# Nanobody mutations against a DUF3906 domain-containing protein from Thermoactinomycetaceae

Target sequence: MSRELYLYRLVAEKEPDGSYNVIVLAPTEEKAFEYAEKELERYTIKTPAVKEWVIEEKKRVRQGTGYVLNGSERKENDK

Starting nanobody, numbered sequentially along the chain: EVQLVESGGGLVQAGGSLRLSCAASGFALSDYNAYWYRQAPGKEREWVAAIMTSGIKAYADSVKGRFTISRDNSKNTVYLQMNSLKPEDTAVYYCNVKPPGDDDEANRYWGQGTQVTVSS

All structures and binding changes described here come from computational prediction, not from laboratory measurement.

## Step 1: A28T and M52V

Binder Ala28, in CDR1, has no stable contact with the target, while Met52, in CDR2, packs against target Phe33. If both mutations are made, binding will probably be improved.

Thr28 stays out of contact. Val52 still meets Phe33, and binder Ala50 now joins it. The shorter side chain may let the ring settle closer, though neither mutation is tested alone. This variant becomes the template, the best design so far and the base for further mutations.

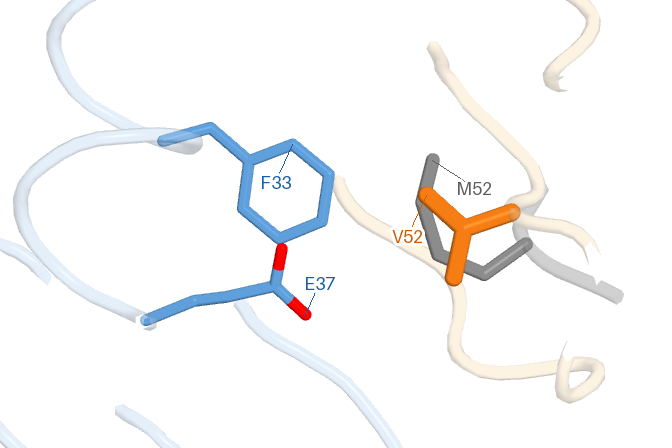
M52V near target Phe33 and Glu37, with the old side chain gray, the new one orange and target residues blue. In every panel, a dashed line is a polar contact in that particular model; the description keeps to bonds found in a majority of the models.

## Step 2: A50K

Binder Ala50, in CDR2, rests its methyl group on target Phe33. The A50K variant is thought to leave the nanobody far less able to bind.

No reliable binding pose emerges. A positive charge might seem to suit the glutamate-rich helix carrying Phe33, but lysine is probably too long for this spot. The template is unchanged.

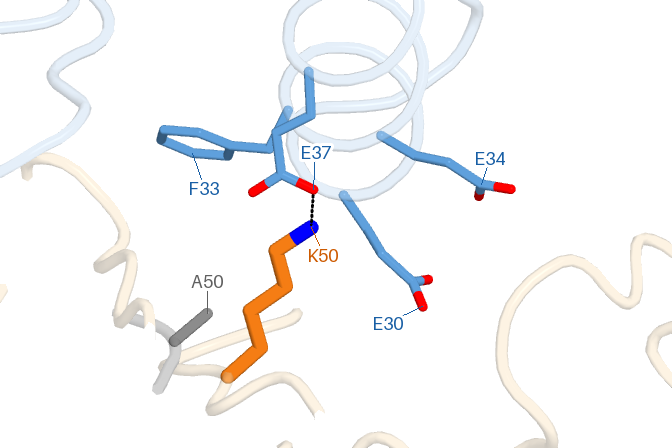
A50K with target Glu30, Phe33, Glu34 and Glu37.

## Step 3: I56V and A58I

In CDR2, Ile56 only grazes target Glu37, Val50, Lys51 and Trp53, while Ala58 packs against target Phe33 and Trp53. Should the binder carry both mutations, its predicted affinity will fall sharply.

The complex cannot be modelled with confidence. A branched isoleucine could crowd the aromatic rings that alanine fits against, but its effect cannot be separated from that of Val56. Neither mutation is kept.

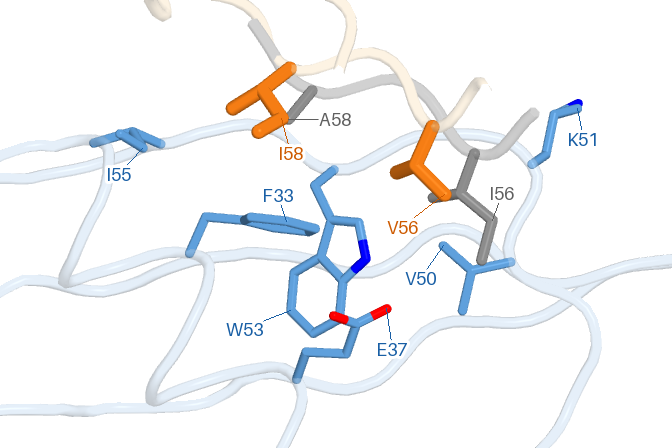
I56V and A58I with target Phe33, Glu37, Val50, Lys51, Trp53 and Ile55.

## Step 4: I56T

Binder Ile56, with its light contacts to target Glu37, Val50, Lys51 and Trp53, now changes alone. Against the template, I56T is predicted to bind about equally well.

Thr56 brushes Glu37, Val50 and Trp53. Isoleucine apparently contributes little in this pose, so a smaller, more polar residue costs little. The template keeps Ile56.

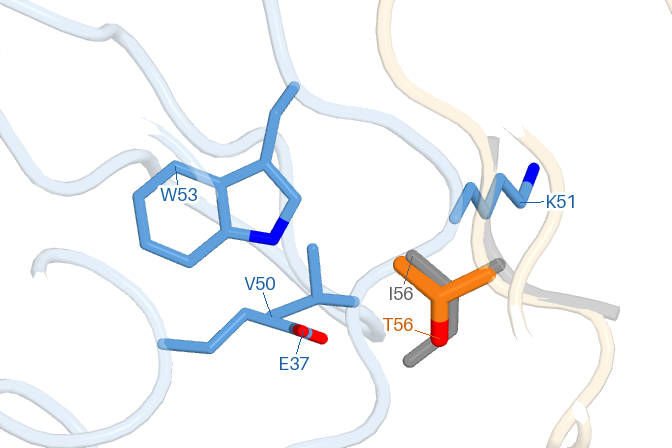
I56T with target Glu37, Val50, Lys51 and Trp53.

## Step 5: P100A

Binder Pro100 lies in CDR3 and has no lasting contact with the target. Here P100A tends to improve predicted binding.

Ala100 makes no steady contact either, but the interface shifts. Binder Ile56 packs against target Phe33, and binder Lys57 gains a backbone hydrogen bond with target Lys51, while binder Lys98 loses a salt bridge to target Glu30. The benefit looks indirect: removing proline's backbone constraint may let the nanobody seat differently. This variant becomes the template.

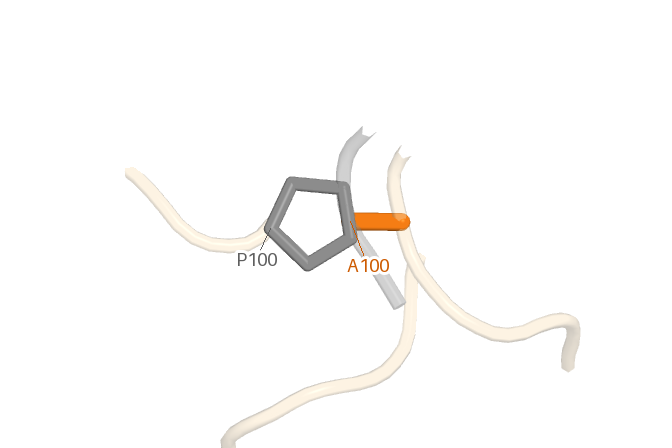
P100A, with no target residue close enough to be drawn.

## Step 6: I56Q

Binder Ile56 now leans on target Phe33. Following I56Q, modelled binding is enhanced.

Gln56 packs against target Phe33, Val50 and Trp53 and hydrogen-bonds to the backbone of Val50, although the bond between binder Lys57 and target Lys51 disappears. Glutamine probably offers reach that isoleucine and threonine lack, with a stem that lies along nonpolar groups and a neutral amide that can meet the target backbone. Gln56 enters the template.

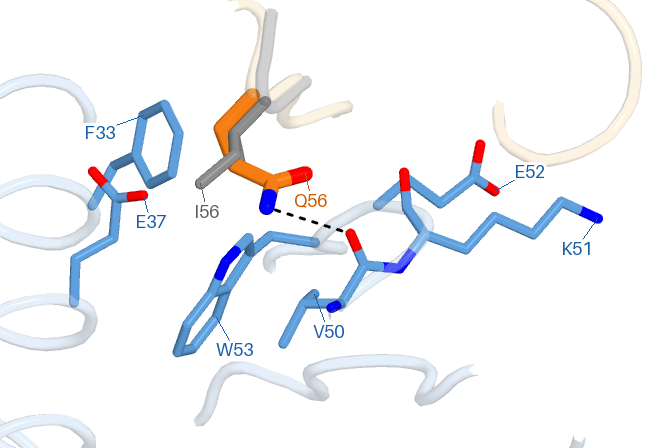
I56Q with target Phe33, Glu37, Val50, Lys51, Glu52 and Trp53.

## Step 7: Q56I and K57T

Binder Gln56 touches target Phe33, Val50 and Trp53, and its CDR2 neighbor Lys57 pairs backbone to backbone with Trp53. If both are mutated, binding will probably be compromised.

Ile56 retains only the Phe33 contact. Thr57 keeps the Trp53 pairing and adds hydrogen bonding to the backbone of target Lys51, while binder Lys98 comes near the like-charged target Lys31. Giving up glutamine plausibly explains the decline, as step 6 suggests, and Thr57 does not make up for it. The template stands.

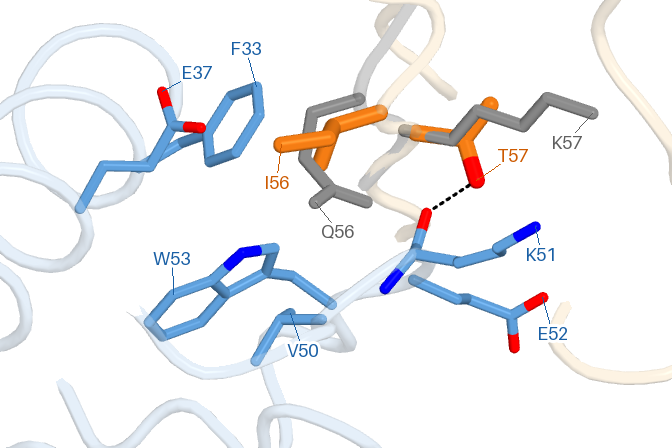
Q56I and K57T with target Phe33, Glu37, Val50, Lys51, Glu52 and Trp53.

## Step 8: Q56W and R108Y

Binder Gln56 spans target Phe33, Val50 and Trp53, and Arg108, in CDR3, forms a salt bridge with target Glu30. The double variant is thought to be much less able to bind.

No trustworthy pose is found. Tryptophan may be too bulky for glutamine's site, and tyrosine lacks arginine's charge, so either or both could be responsible. Both are dropped.

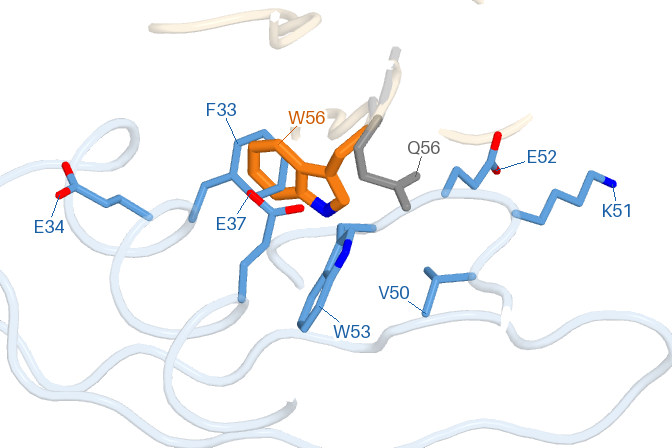
Q56W, with the variant laid onto the earlier design's pose, near target Phe33, Glu34, Glu37, Val50, Lys51, Glu52 and Trp53.

## Step 9: A50I

Binder Ala50 sits against target Phe33. Should the binder carry A50I, its affinity is expected to drop steeply.

Ile50 still touches Phe33. Target Glu30 gains a hydrogen bond from binder Tyr35 and a salt bridge from Lys98, but also has binder Glu105 close by. These contacts do not readily explain so large a loss. Since both lysine and isoleucine fare badly here, size is the likely problem. Ala50 stays.

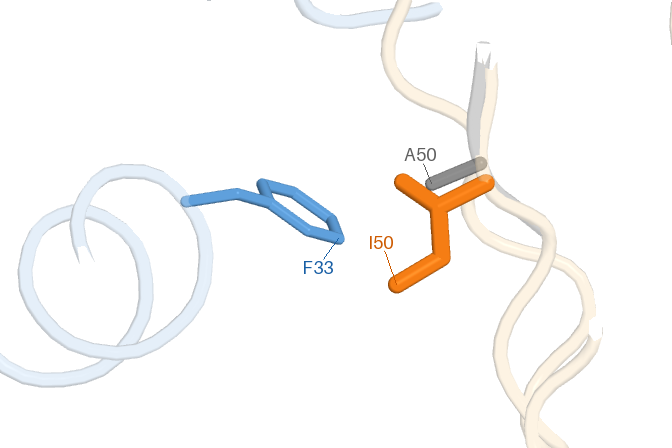
A50I beside target Phe33.

## Step 10: A58K

Binder Ala58 nestles against target Phe33 and Trp53. Relative to the template, A58K comes out far worse in predicted binding.

The prediction settles on no dependable pose. A long, charged side chain probably cannot fit against these rings, which agrees with the suspected crowding by isoleucine in step 3. The template retains Ala58.

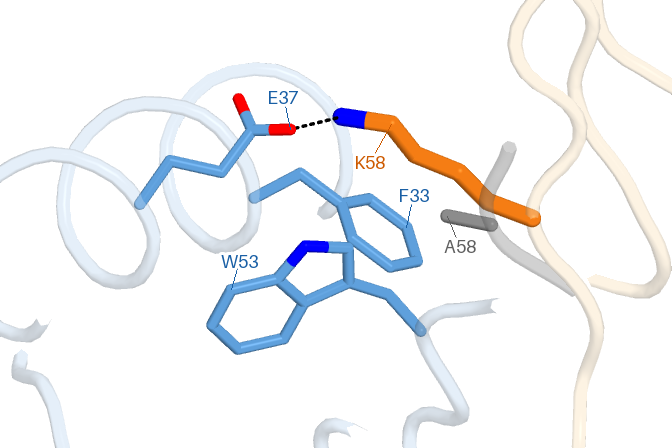
A58K with target Phe33, Glu37 and Trp53.

## Step 11: Y35R and N96Y

Binder Tyr35, in CDR1, packs against target Glu30, which Asn96 of CDR3 touches only lightly. Together, Y35R and N96Y tend to worsen predicted binding severely.

The variant has no convincing pose. Arginine could in principle pair with Glu30, but exchanging a flat ring for a flexible chain while adding bulk nearby may disrupt the fit. Neither mutation can be blamed alone, and neither is kept.

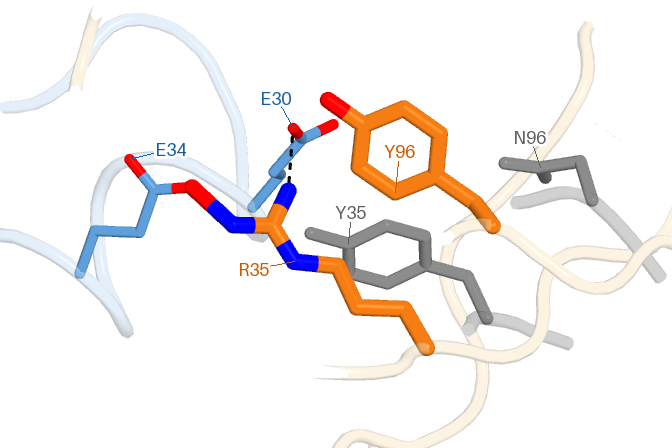
Y35R and N96Y with target Glu30 and Glu34.

## Step 12: Q56D and R108S

Binder Gln56 hydrogen-bonds to the backbone of target Val50 and packs around Phe33 and Trp53, while Arg108 pairs with target Glu30. Following both mutations, modelled binding is reduced.

Asp56 loses glutamine's contacts and lies against target Glu37, acid beside acid. Ser108 makes no stable contact, though binder Lys98 picks up a salt bridge to Glu30. Binder Asp61 also stops packing against target Glu56. Repulsion and the missing arginine may both contribute. The template is unchanged.

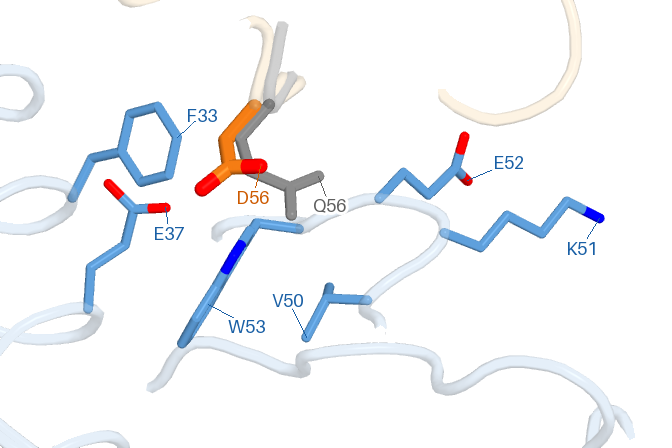
Q56D with target Phe33, Glu37, Val50, Lys51, Glu52 and Trp53.

## Step 13: Q56E

Binder Gln56, which contacts target Phe33, Val50 and Trp53, is swapped for an acid of nearly the same shape. If this mutation is made, binding will probably be badly compromised.

The binder's new Glu56 hydrogen-bonds to Trp53, but loses the packing and the Val50 bond and sits close to target Glu37. Charge is the likely cause: the carboxylate repels Glu37 and cannot donate a hydrogen bond as the amide can. Gln56 stays.

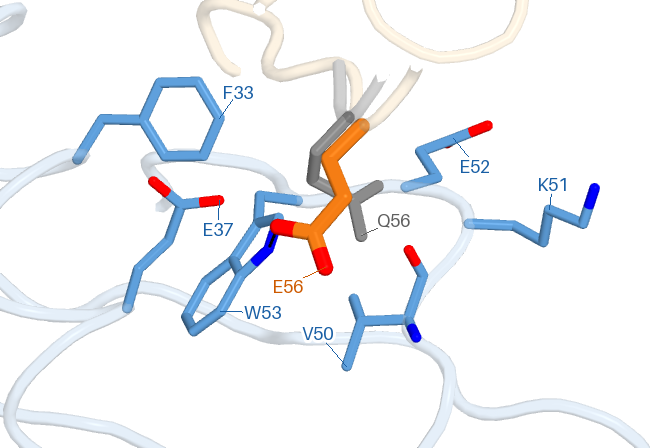
Q56E with target Phe33, Glu37, Val50, Lys51, Glu52 and Trp53.

## Step 14: Y59G

Binder Tyr59, in CDR2, packs against target Glu52 and forms backbone hydrogen bonds with target Trp53 and Ile55. The Y59G variant is thought to be less able to bind.

Gly59 preserves the backbone bonds but loses the Glu52 contact. Binder Gln56 also stops packing on Phe33, Val50 and Trp53, gaining a hydrogen bond to Trp53 instead. Flexible glycine may loosen this strand pairing, beyond the cost of removing the ring. Tyr59 is retained.

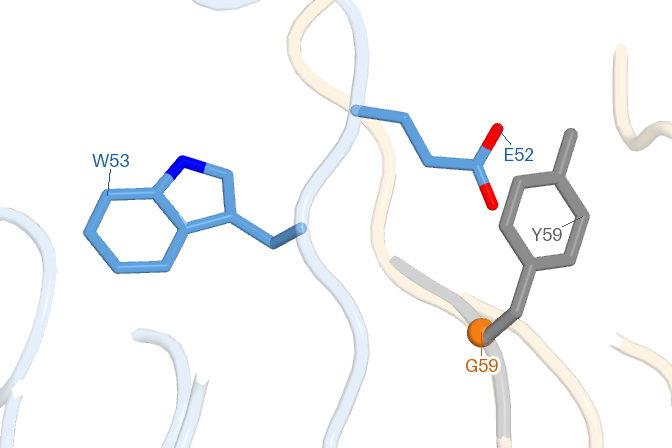
Y59G with target Glu52 and Trp53.

## Step 15: K57R and R108Y

Binder Lys57 bonds through its backbone to target Trp53, and Arg108 bridges to target Glu30. Should the binder carry both mutations, its computed affinity will fall.

Arg57 keeps the backbone bond. Tyr108 only skims Glu30, which binder Tyr37 and Trp47 now pack against. The lost salt bridge is the more evident suspect, although the mutations are not separated. The template stands.

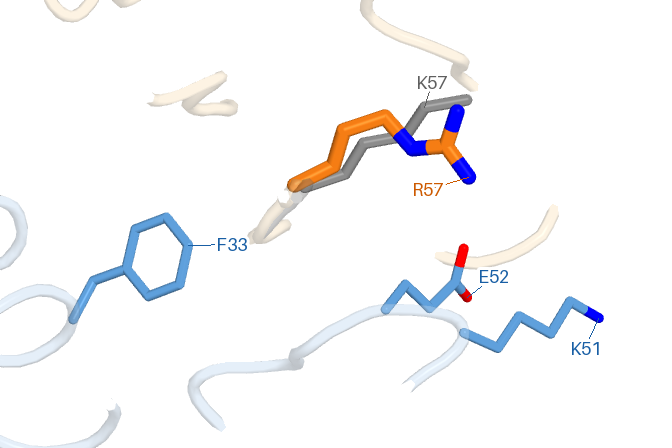
K57R with target Phe33, Lys51 and Glu52.

## Step 16: R108F

Binder Arg108, the salt-bridge partner of target Glu30, now changes alone. Compared with the template, R108F is predicted to bind worse.

Phe108 finds no steady contact, and binder Asp103 loses its salt bridge to target Lys31. Arginine probably helps hold CDR3 against the helix, consistent with the declines in the variants carrying tyrosine or serine here. Arg108 stays.

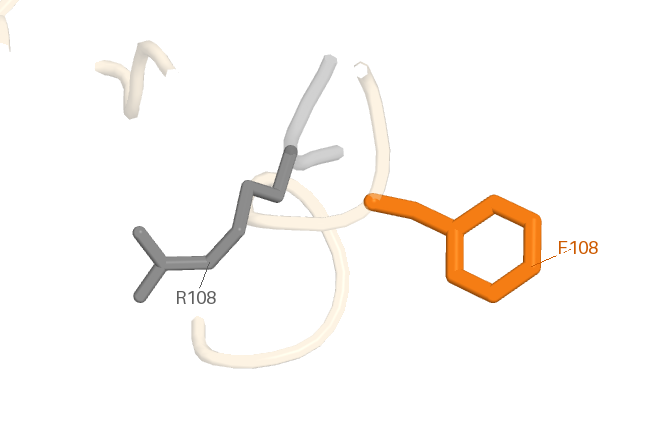
R108F, with the old binder laid onto the new pose and no target residue close enough to be drawn.

## Step 17: Y35R and Q56R

Binder Tyr35 rests on target Glu30, and Gln56 on target Phe33, Val50 and Trp53. Placing arginine at both positions tends to worsen predicted binding greatly.

Arg35 packs and forms a salt bridge with Glu30. Arg56 bridges to target Glu37 and still touches Phe33, and binder Lys57 regains its backbone bond with target Lys51. However, binder Tyr37 and Arg108 lose their bonds to Glu30, and glutamine's Val50 and Trp53 contacts vanish. The new charge pairs appear to displace better interactions, though neither arginine is isolated. Both are discarded.

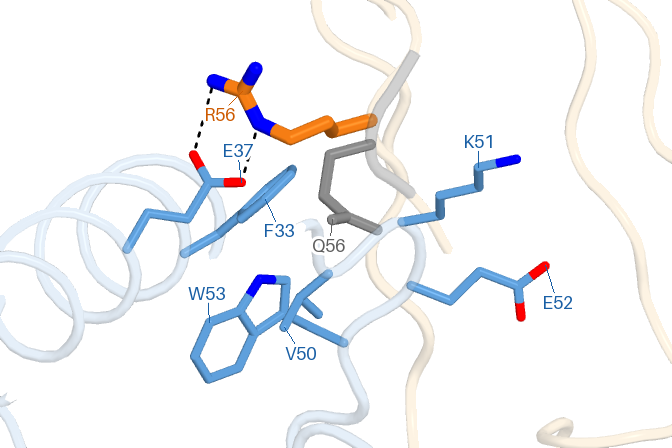
Q56R with target Phe33, Glu37, Val50, Lys51, Glu52 and Trp53.

## Step 18: K57P

Binder Lys57 contributes a backbone hydrogen bond with target Trp53. Following K57P, predicted binding is reduced.

Pro57 keeps that bond and packs against target Glu52. Next door, Gln56 gains a hydrogen bond to Trp53 but loses its contacts with Phe33 and Val50. Proline's rigid backbone may turn the glutamine out of position. The template keeps Lys57.

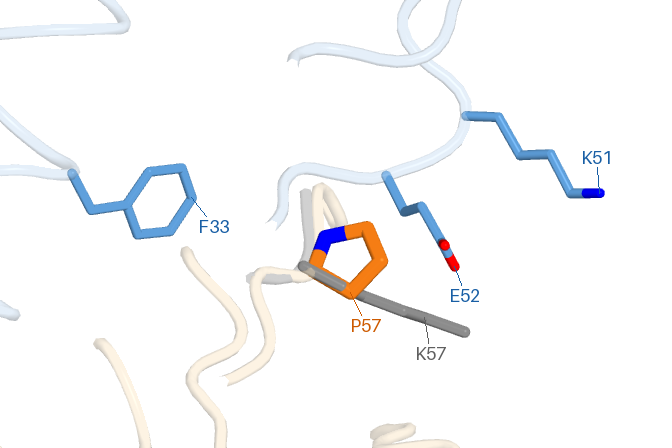
K57P with target Phe33, Lys51 and Glu52.

## The final design

The best design is the template from step 6, carrying A28T, M52V, I56Q and P100A. It is predicted to bind far better than the starting nanobody, with a confidently modelled interface.

Final sequence: EVQLVESGGGLVQAGGSLRLSCAASGFTLSDYNAYWYRQAPGKEREWVAAIVTSGQKAYADSVKGRFTISRDNSKNTVYLQMNSLKPEDTAVYYCNVKPAGDDDEANRYWGQGTQVTVSS

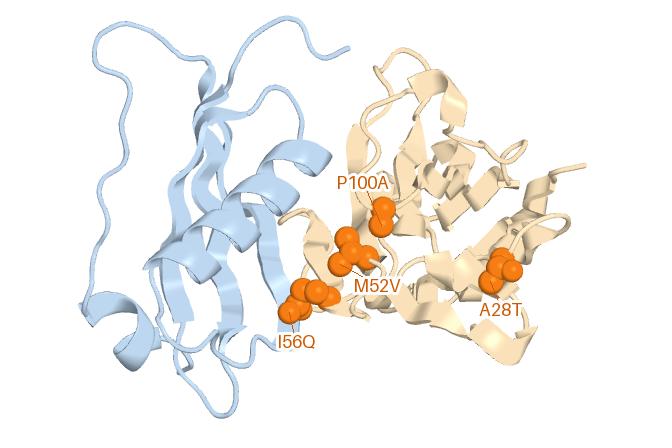
The whole final complex, with the target pale blue, the binder pale orange and the side chains that differ from the start as orange spheres.

## What the predictions favor

Around target Phe33 and Trp53, the predictions favor compact nonpolar side chains: alanine at binder positions 50 and 58, with Val52 alongside, although valine's benefit is not isolated. Binder position 56 does best with glutamine, long and neutral, which packs on both rings and bonds to the backbone of target Val50.

Along the target strand, binder Lys57, Tyr59 and Asp61 pair through their backbones with Trp53 and Ile55. Framework Trp47 covers target Glu29 and Ile55, and binder Lys64 meets target Val54 and Glu56. On the helix, target Glu30 is best served by the packing of Tyr35, the hydrogen bond of Tyr37 and the positive charge of Arg108, while binder Asp103 pairs with target Lys31. Away from the contacts, alanine is preferred to proline at binder position 100.

The predictions argue against enlarging binder positions 50 or 58, placing an acid at 56 beside target Glu37, putting proline at 57 or glycine at 59, and removing the charge at 108. Although the target surface is acidic, no variant that adds positive charge improves predicted binding, so fit appears to matter more than extra salt bridges.